# A nanobody against the arginine-rich face of a UPF0033 domain

An arginine on a strand of the target, a UPF0033 domain-containing protein from Bacillota, met both the framework and CDR3 of the starting nanobody. More basic residues lay nearby, along with a nonpolar patch of proline and leucine.

Target sequence: MATYTLNVYGEMCPAPLLKAEAKLRSMQPGDLLIMESDHSCTVRLLREHLRKLPCRFRVEEVADGIWQFRIERL

Starting nanobody: EVQLVESGGGLVQPGGSLTLSCAASGFTLSDDVVAWYRQAPGKKRELVAGISVEGDSSYMDSVKGRFTISRDNAKNSVYLQMNSLRAEDTAVYYCAADDWDTNQDPYWGQGTLVTVSS

Predicted starting complex, target first:
Amino acid sequence: MATYTLNVYGEMCPAPLLKAEAKLRSMQPGDLLIMESDHSCTVRLLREHLRKLPCRFRVEEVADGIWQFRIERL
Amino acid sequence: EVQLVESGGGLVQPGGSLTLSCAASGFTLSDDVVAWYRQAPGKKRELVAGISVEGDSSYMDSVKGRFTISRDNAKNSVYLQMNSLRAEDTAVYYCAADDWDTNQDPYWGQGTLVTVSS
């Protein structure tokens, strides 16, 4: 449906999680959130916590030290 | 071996009901977010409903009020109760579960066909 972007460069944990959760709650089922982070802790943090929400995601290192999350709102 | 198996599809008249099941073997569904998707011939696969590990459910507007997703962790299964079926609900239905341990693509079943026709 709709695609949103969220860059959290320079942001320390847990701020990326809080922003992702807030954005996902405002989205409609089927919407996509693309989030990019330059902190590896974001990968572990999102993997641990996002399963509590109705969402699915995958993560890819798209450049050295840059992680892209593709998060589907369910 | 890790598997998801959908079942419960069939032929039903408009206004009818079906219950789809998604049973996991080789892994525990209670730790996974699970979603149902459907694909009609010649169309893209679309989301139908999802359920979080804590049981929060979500639905596309096209099925809200008619479909109910639920989980039964004791049976390692997720269900889709489909009521008030319409011809446009005709599709192959798939369940998918995230693999939180390996960061792989989600596990998918092989699908179960639902046909809504007079």
């Amino acid at each position: 449906m709709a695609t949103y972007t969220l860059n959290v460069y320079g942001e320390m944990c847990p701020a990326p999680l809080l922003k992702a959760e807030a954005k996902l709650r405002s989205m409609q089922p089927g919407d996509l959130l693309i989030m990019e982070s330059d902190h590896s802790c974001t990968v572990r943090l999102l993997r641990e916590h996002l399963r509590k929400l109705p969402c699915r995601f995958r993560v890819e290192e798209v450049a050295d030290g840059i992680w892209q999350f593709r998060i589907e709102r369910l | 071996e890790v598997q998801l198996v959908e079942s419960g599809g069939g032929l039903v008249q408009p206004g009818g009901s079906l219950t789809l099941s998604c049973a996991a073997s080789g892994f525990t569904l209670s730790d996974d977010v699970v979603a149902w998707y459907r694909q009609a011939p010649g169309k893209k696969r679309e989301l139908v409903a999802g359920i979080s590990v804590e049981g929060d459910s979500s639905y596309m507007d096209s099925v809200k009020g008619r479909f109910t997703i639920s989980r039964d962790n004791a049976k390692n299964s997720v269900y889709l109760q489909m009521n008030s079926l319409r011809a446009e609900d005709t599709a192959v239905y798939y369940c998918a579960a995230d693999d939180w341990d390996t960061n792989q693509d989600p596990y998918w079943g092989q699908g179960t066909l639902v046909t809504v026709s007079s």

That arginine, R56, formed a salt bridge with binder D98 and a hydrogen bond with binder Y37. Numbering is sequential along each chain and follows no antibody scheme. All structures and effects on binding were computed, and none was tested experimentally.

## CDR3 and the arginine cluster

The first variant combined W100G, T102D and Q104R in CDR3. W100 had rested against target R47, L50, R51 and F57, while T102 and Q104 had no consistent partners. Predicted affinity increased, and all three substitutions were carried forward. G100 made little contact, but D102 formed a salt bridge with target R47 and a hydrogen bond to the V59 backbone, and R104 gained a backbone hydrogen bond with target R58. These polar links may have outweighed the lost tryptophan packing, though no substitution could be credited alone.

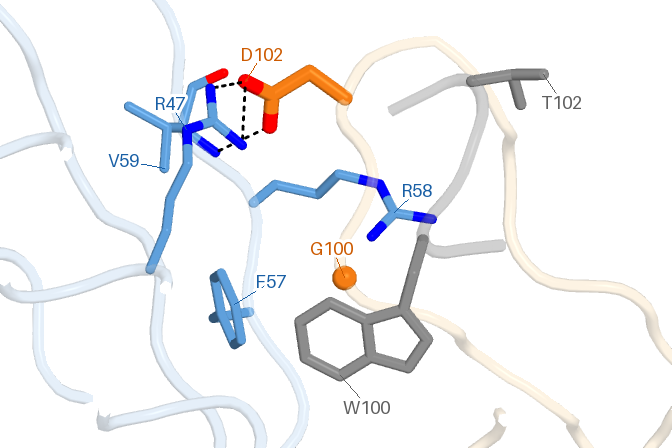
W100G and T102D near target R47, F57, R58 and V59, with the old binder overlaid on the new pose (old side chains gray, new orange, target blue). The close-ups each come from a single predicted structure, whose polar contacts are dashed; only those that persist from model to model count as bonds in the text.

D105G removed a CDR3 aspartate that by then only grazed target R58. The modelled interface improved, making this the running best. Glycine was equally peripheral, while binder D102 gained packing against target R58 and R104 lost its hydrogen bond. A more flexible loop may have settled better around D102.

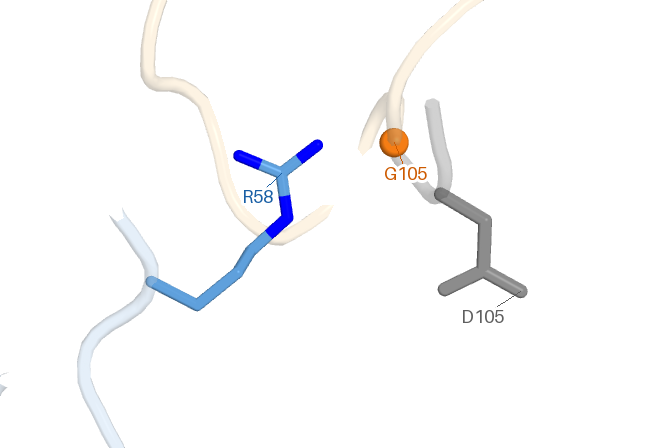
D105G beside target R58.

Y59Q in CDR2 came with D101S and G105Y in CDR3. Y59 had brushed target P29, and the other two had brushed R58. The combination was expected to reduce affinity and was dropped. The new side chains made only marginal contact, and D102 lost its hydrogen bond to target V59 and its packing on R58, suggesting an indirect disturbance of the loop.

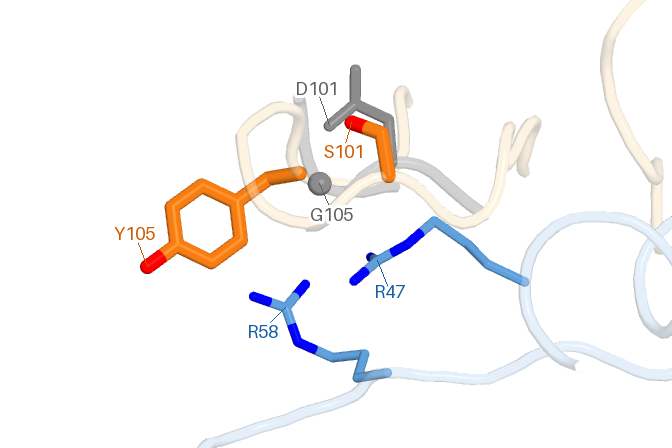
G105Y and D101S with target R47 and R58.

## CDR2 at the rim

D56E lengthened an acidic CDR2 side chain that had scarcely reached target P54. Predicted affinity rose, and this variant became the running best. E56 lay against P54 and formed a salt bridge with R25 on a target helix. Since the charge was unchanged, the extra methylene probably supplied the necessary reach.

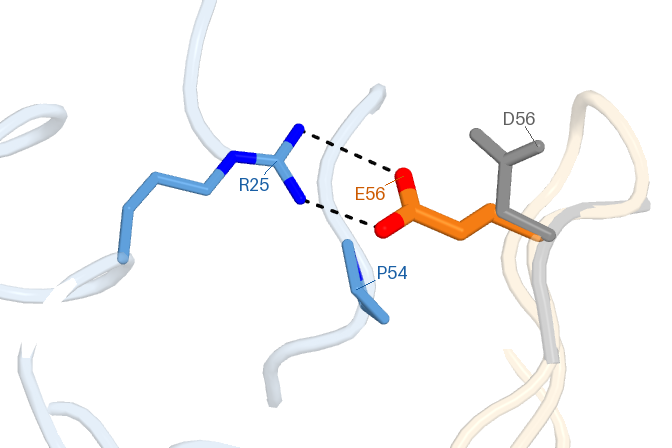
D56E with target R25 and P54.

## CDR3 and the surface facing the target's terminal leucine

G100D placed an acid where the CDR3 glycine had lightly touched target F57 and R58. The modelled interface deteriorated sharply. D100 formed a salt bridge with target R51 and a backbone hydrogen bond with R47, but binder D102 lost its bridge to R47 and D99 its backbone bond to R51. The added acid apparently disrupted existing pairings with the same arginines.

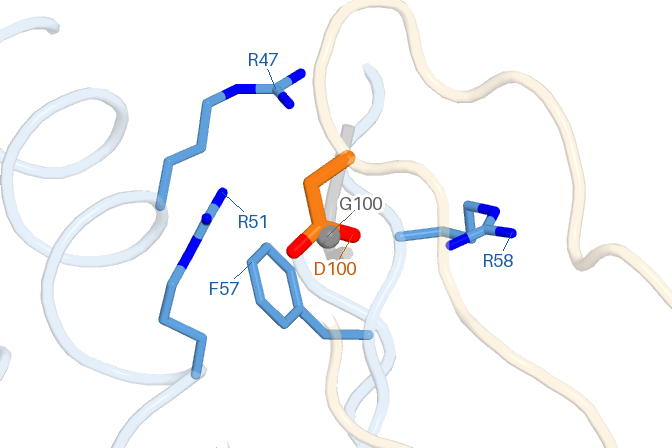
G100D among target R47, R51, F57 and R58.

A35I enlarged a CDR1 alanine that sat against L74, the target's last residue. Predicted affinity fell steeply, and the nanobody could not be placed reliably. Although isoleucine kept the position nonpolar, there was probably no room for its branched side chain.

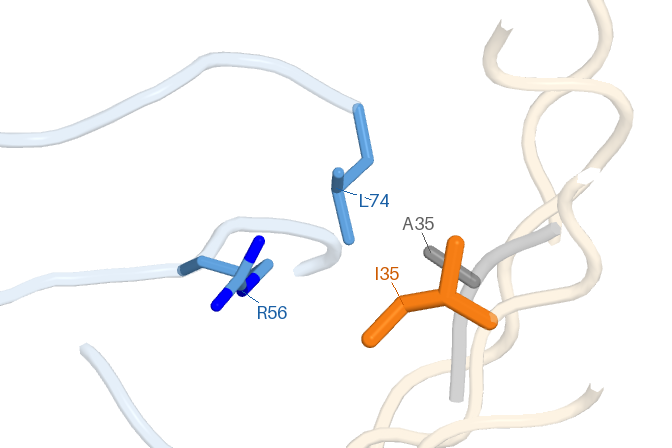
A35I near target R56 and L74.

D98S removed the CDR3 carboxylate that bridged target R56 and R58. This was expected to reduce affinity greatly, and no dependable binding arrangement emerged. A short, neutral serine cannot replace those salt bridges, which suggested that D98 anchored the loop to the target strand.

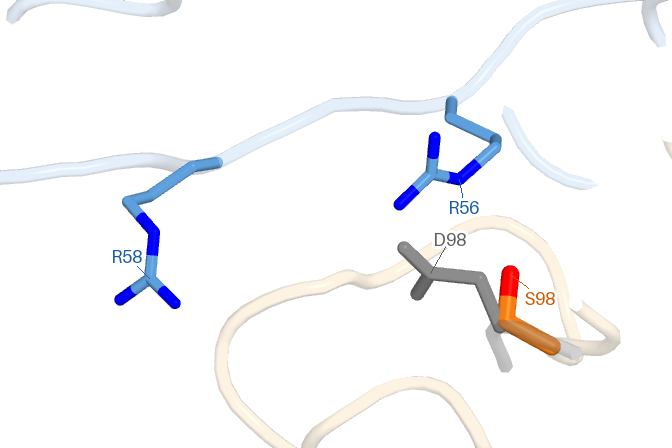
D98S with target R56 and R58.

At the neighbouring position, D99E extended a residue that shared a backbone hydrogen bond with target R51. Predicted affinity decreased. E99 only skimmed R51, and binder D102 lost its packing against target R58. Keeping the charge was evidently not enough, perhaps because the longer side chain shifted the loop backbone.

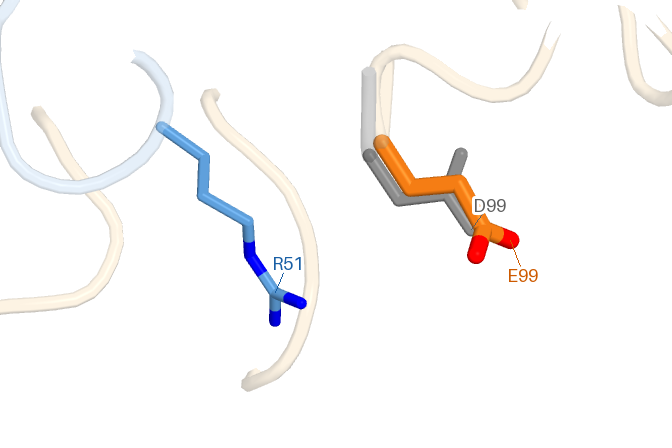
D99E beside target R51.

G50P in CDR2 was combined with G105H and P106Q in CDR3. The original contacts were all faint: G50 with target L74, G105 with R58, and P106 with R56 and R58. The modelled interface deteriorated severely, leaving the binding orientation uncertain. Adding one proline and removing another may have altered the backbone, but the individual effects could not be separated.

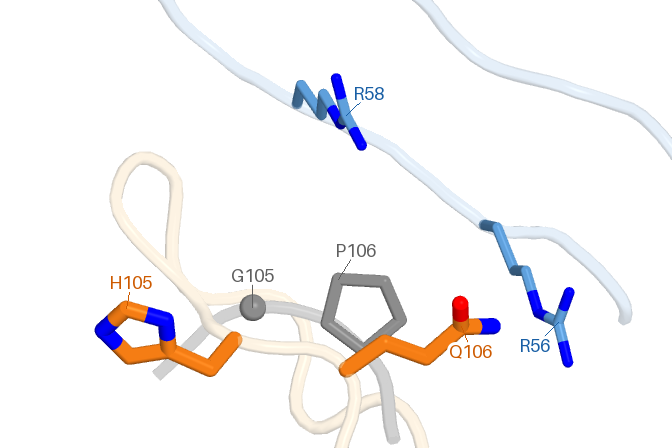
P106Q and G105H near target R56 and R58.

D98S, D102P and G105D redistributed the acids of CDR3. D98 had paired with target R56 and R58, D102 had held R47 and V59, and G105 had grazed R58. A large decrease in affinity was predicted. D105 gained a salt bridge to R58, but S98 hardly met R56, and P102 kept only packing against V59. An acid at 105 seemingly could not make up for the two removed.

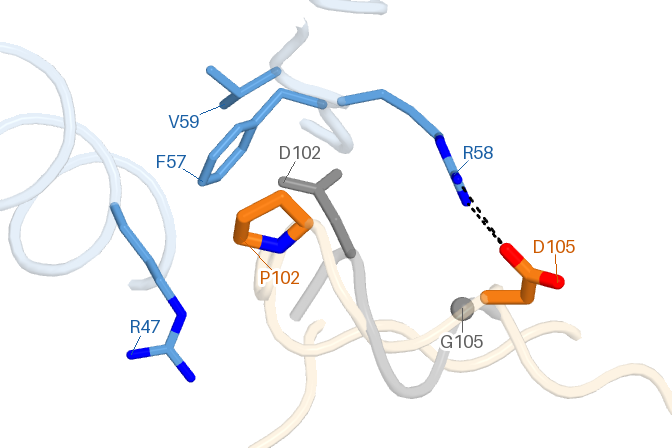
D102P and G105D with target R47, F57, R58 and V59.

## CDR1, CDR2 and CDR3 along the target strand and its flanking loops

S52R replaced a small CDR2 residue nestled against target P54. Predicted affinity dropped markedly, and no convincing complex was obtained. Arginine probably brought too much bulk, as well as positive charge near target R25 and K52.

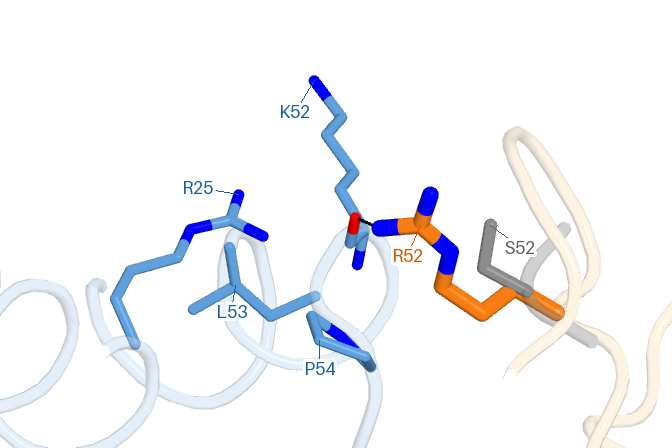
S52R near target R25, K52, L53 and P54.

A35Q put a long polar side chain in place of the CDR1 methyl group touching target L74. It was expected to reduce affinity substantially, and the nanobody's placement was unresolved. As with isoleucine, crowding was a plausible cause.

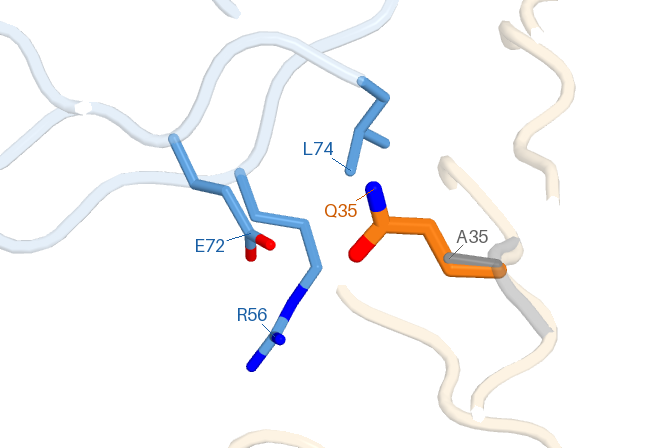
A35Q overlaid on the earlier design's pose, with target R56, E72 and L74.

V33Q, G50I and D102Y changed all three CDRs. V33 had loosely bordered target R51, L53, C55, R56 and L74, G50 had brushed L74, and D102 had engaged R47, R58 and V59. The modelled interface worsened greatly, with no trustworthy pose to inspect. Either added bulk near L74 or loss of the D102 carboxylate could have contributed.

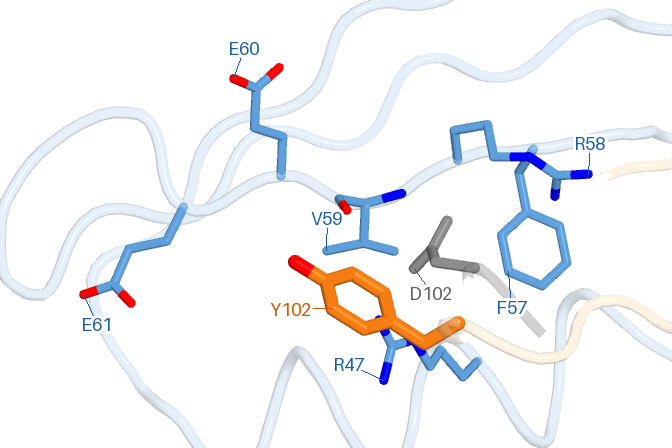
D102Y overlaid on the earlier design's pose, with target R47 and F57 through E61.

G100N introduced a neutral amide at the CDR3 glycine that skirted target F57 and R58. Predicted affinity declined. N100 hydrogen-bonded to the target backbone at C55 and F57 and lay against R56 and F57, but framework Y37 and M60 lost their packing on target E72 and P29, respectively. The local gains may have come at the expense of the framework's fit.

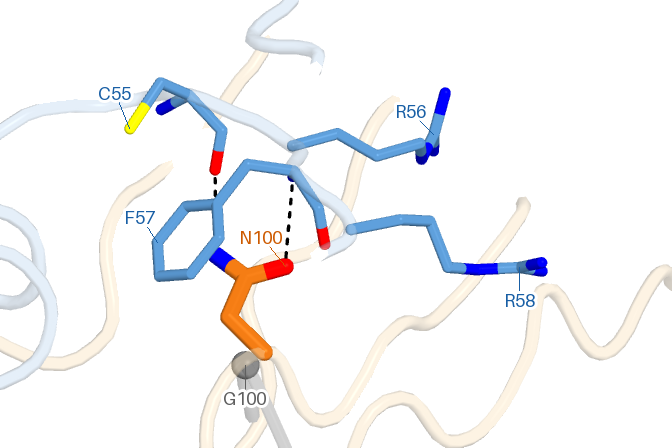
G100N along target C55, R56, F57 and R58.

G100Q, D102I and G105D replaced two CDR3 glycines with little target contact and the aspartate that held target R47 and V59. The expected loss of affinity was large. Q100 packed against target R51 and F57, and binder D105 and D101 formed salt bridges with R58 and R51. However, I102 found no stable partner, and binder E56 lost its bridge to target R25. Where the salt bridges formed seemed to matter more than simply having them.

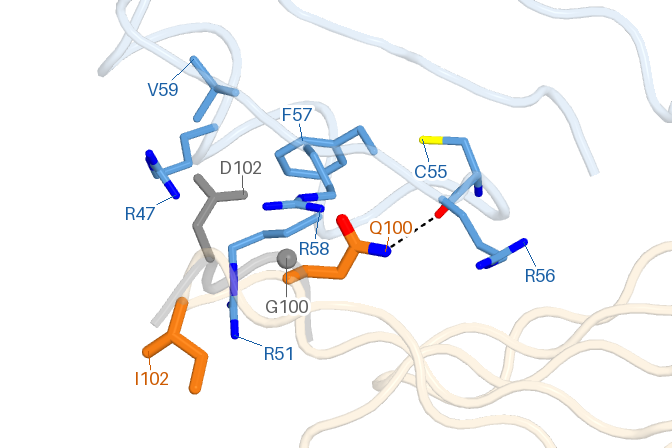
G100Q and D102I with target R47, R51 and C55 through V59.

V33W enlarged the CDR1 valine loosely surrounded by target R51, L53, C55, R56 and L74. Predicted affinity decreased sharply, and the complex had no well-defined arrangement. The space around valine was probably too small for an indole ring.

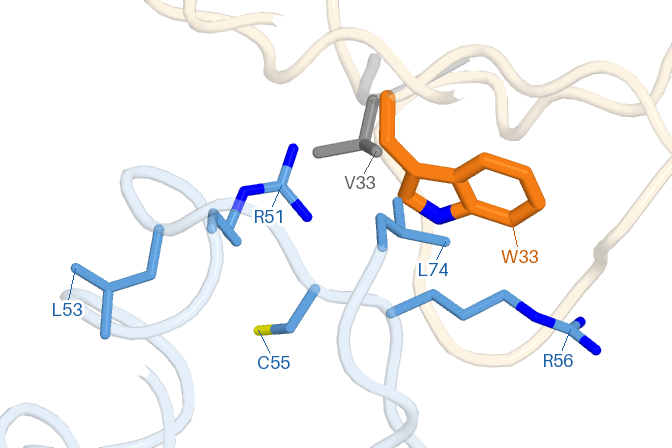
V33W among target R51, L53, C55, R56 and L74.

A35T made a smaller addition to the CDR1 alanine resting on target L74. The modelled interface deteriorated greatly. T35 touched both L74 and R56, but binder D98 lost its packing on R56, as did Y37 on target E72. Together with the isoleucine and glutamine results, this suggested a tight size limit regardless of polarity.

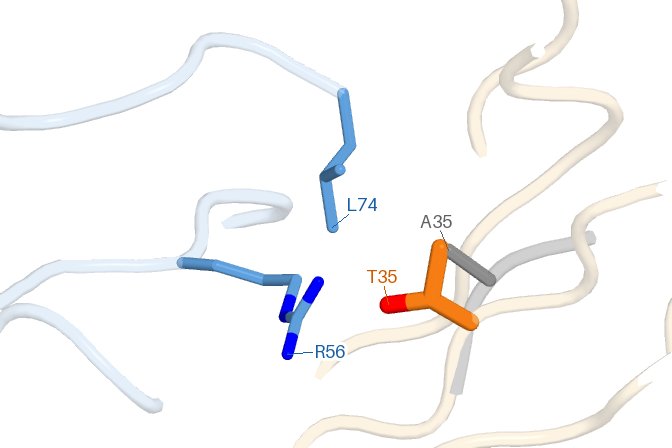
A35T with target R56 and L74.

## The whole interface

The best design overall was the running best established by D56E, which also carried W100G, T102D, Q104R and D105G. Its predicted affinity was far higher than that of the starting nanobody, although confidence in its modelled interface was only moderate.

Final nanobody: EVQLVESGGGLVQPGGSLTLSCAASGFTLSDDVVAWYRQAPGKKRELVAGISVEGESSYMDSVKGRFTISRDNAKNSVYLQMNSLRAEDTAVYYCAADDGDDNRGPYWGQGTLVTVSS

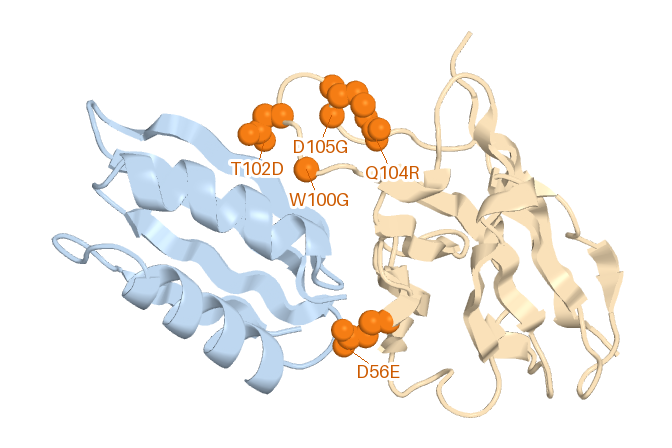
The final complex, with the target pale blue, the binder pale orange and side chains that differ from the start as orange spheres.

The predictions favored precisely placed acids on the binder: D98 against target R56 and R58, D102 against R47 and the V59 backbone, and a glutamate at 56 long enough to reach R25. Single substitutions supported D98 and E56, whereas D102 was only ever changed alongside other residues. Binder D31 and D99 added backbone hydrogen bonds with target R51. In the framework, Y37 bonded to target R56 and E72, while nonpolar L47 and M60 covered the target's P29 and L74 patch, though none of these three was varied.

Elsewhere, the predictions favored small binder residues: alanine at 35, serine at 52, valine over tryptophan at 33, and glycine at 100 and 105. They argued against bulk facing target L74, arginine beside P54, and new CDR3 contacts that displaced established ones. Even on this basic surface, an extra acid was not in itself enough to raise predicted affinity.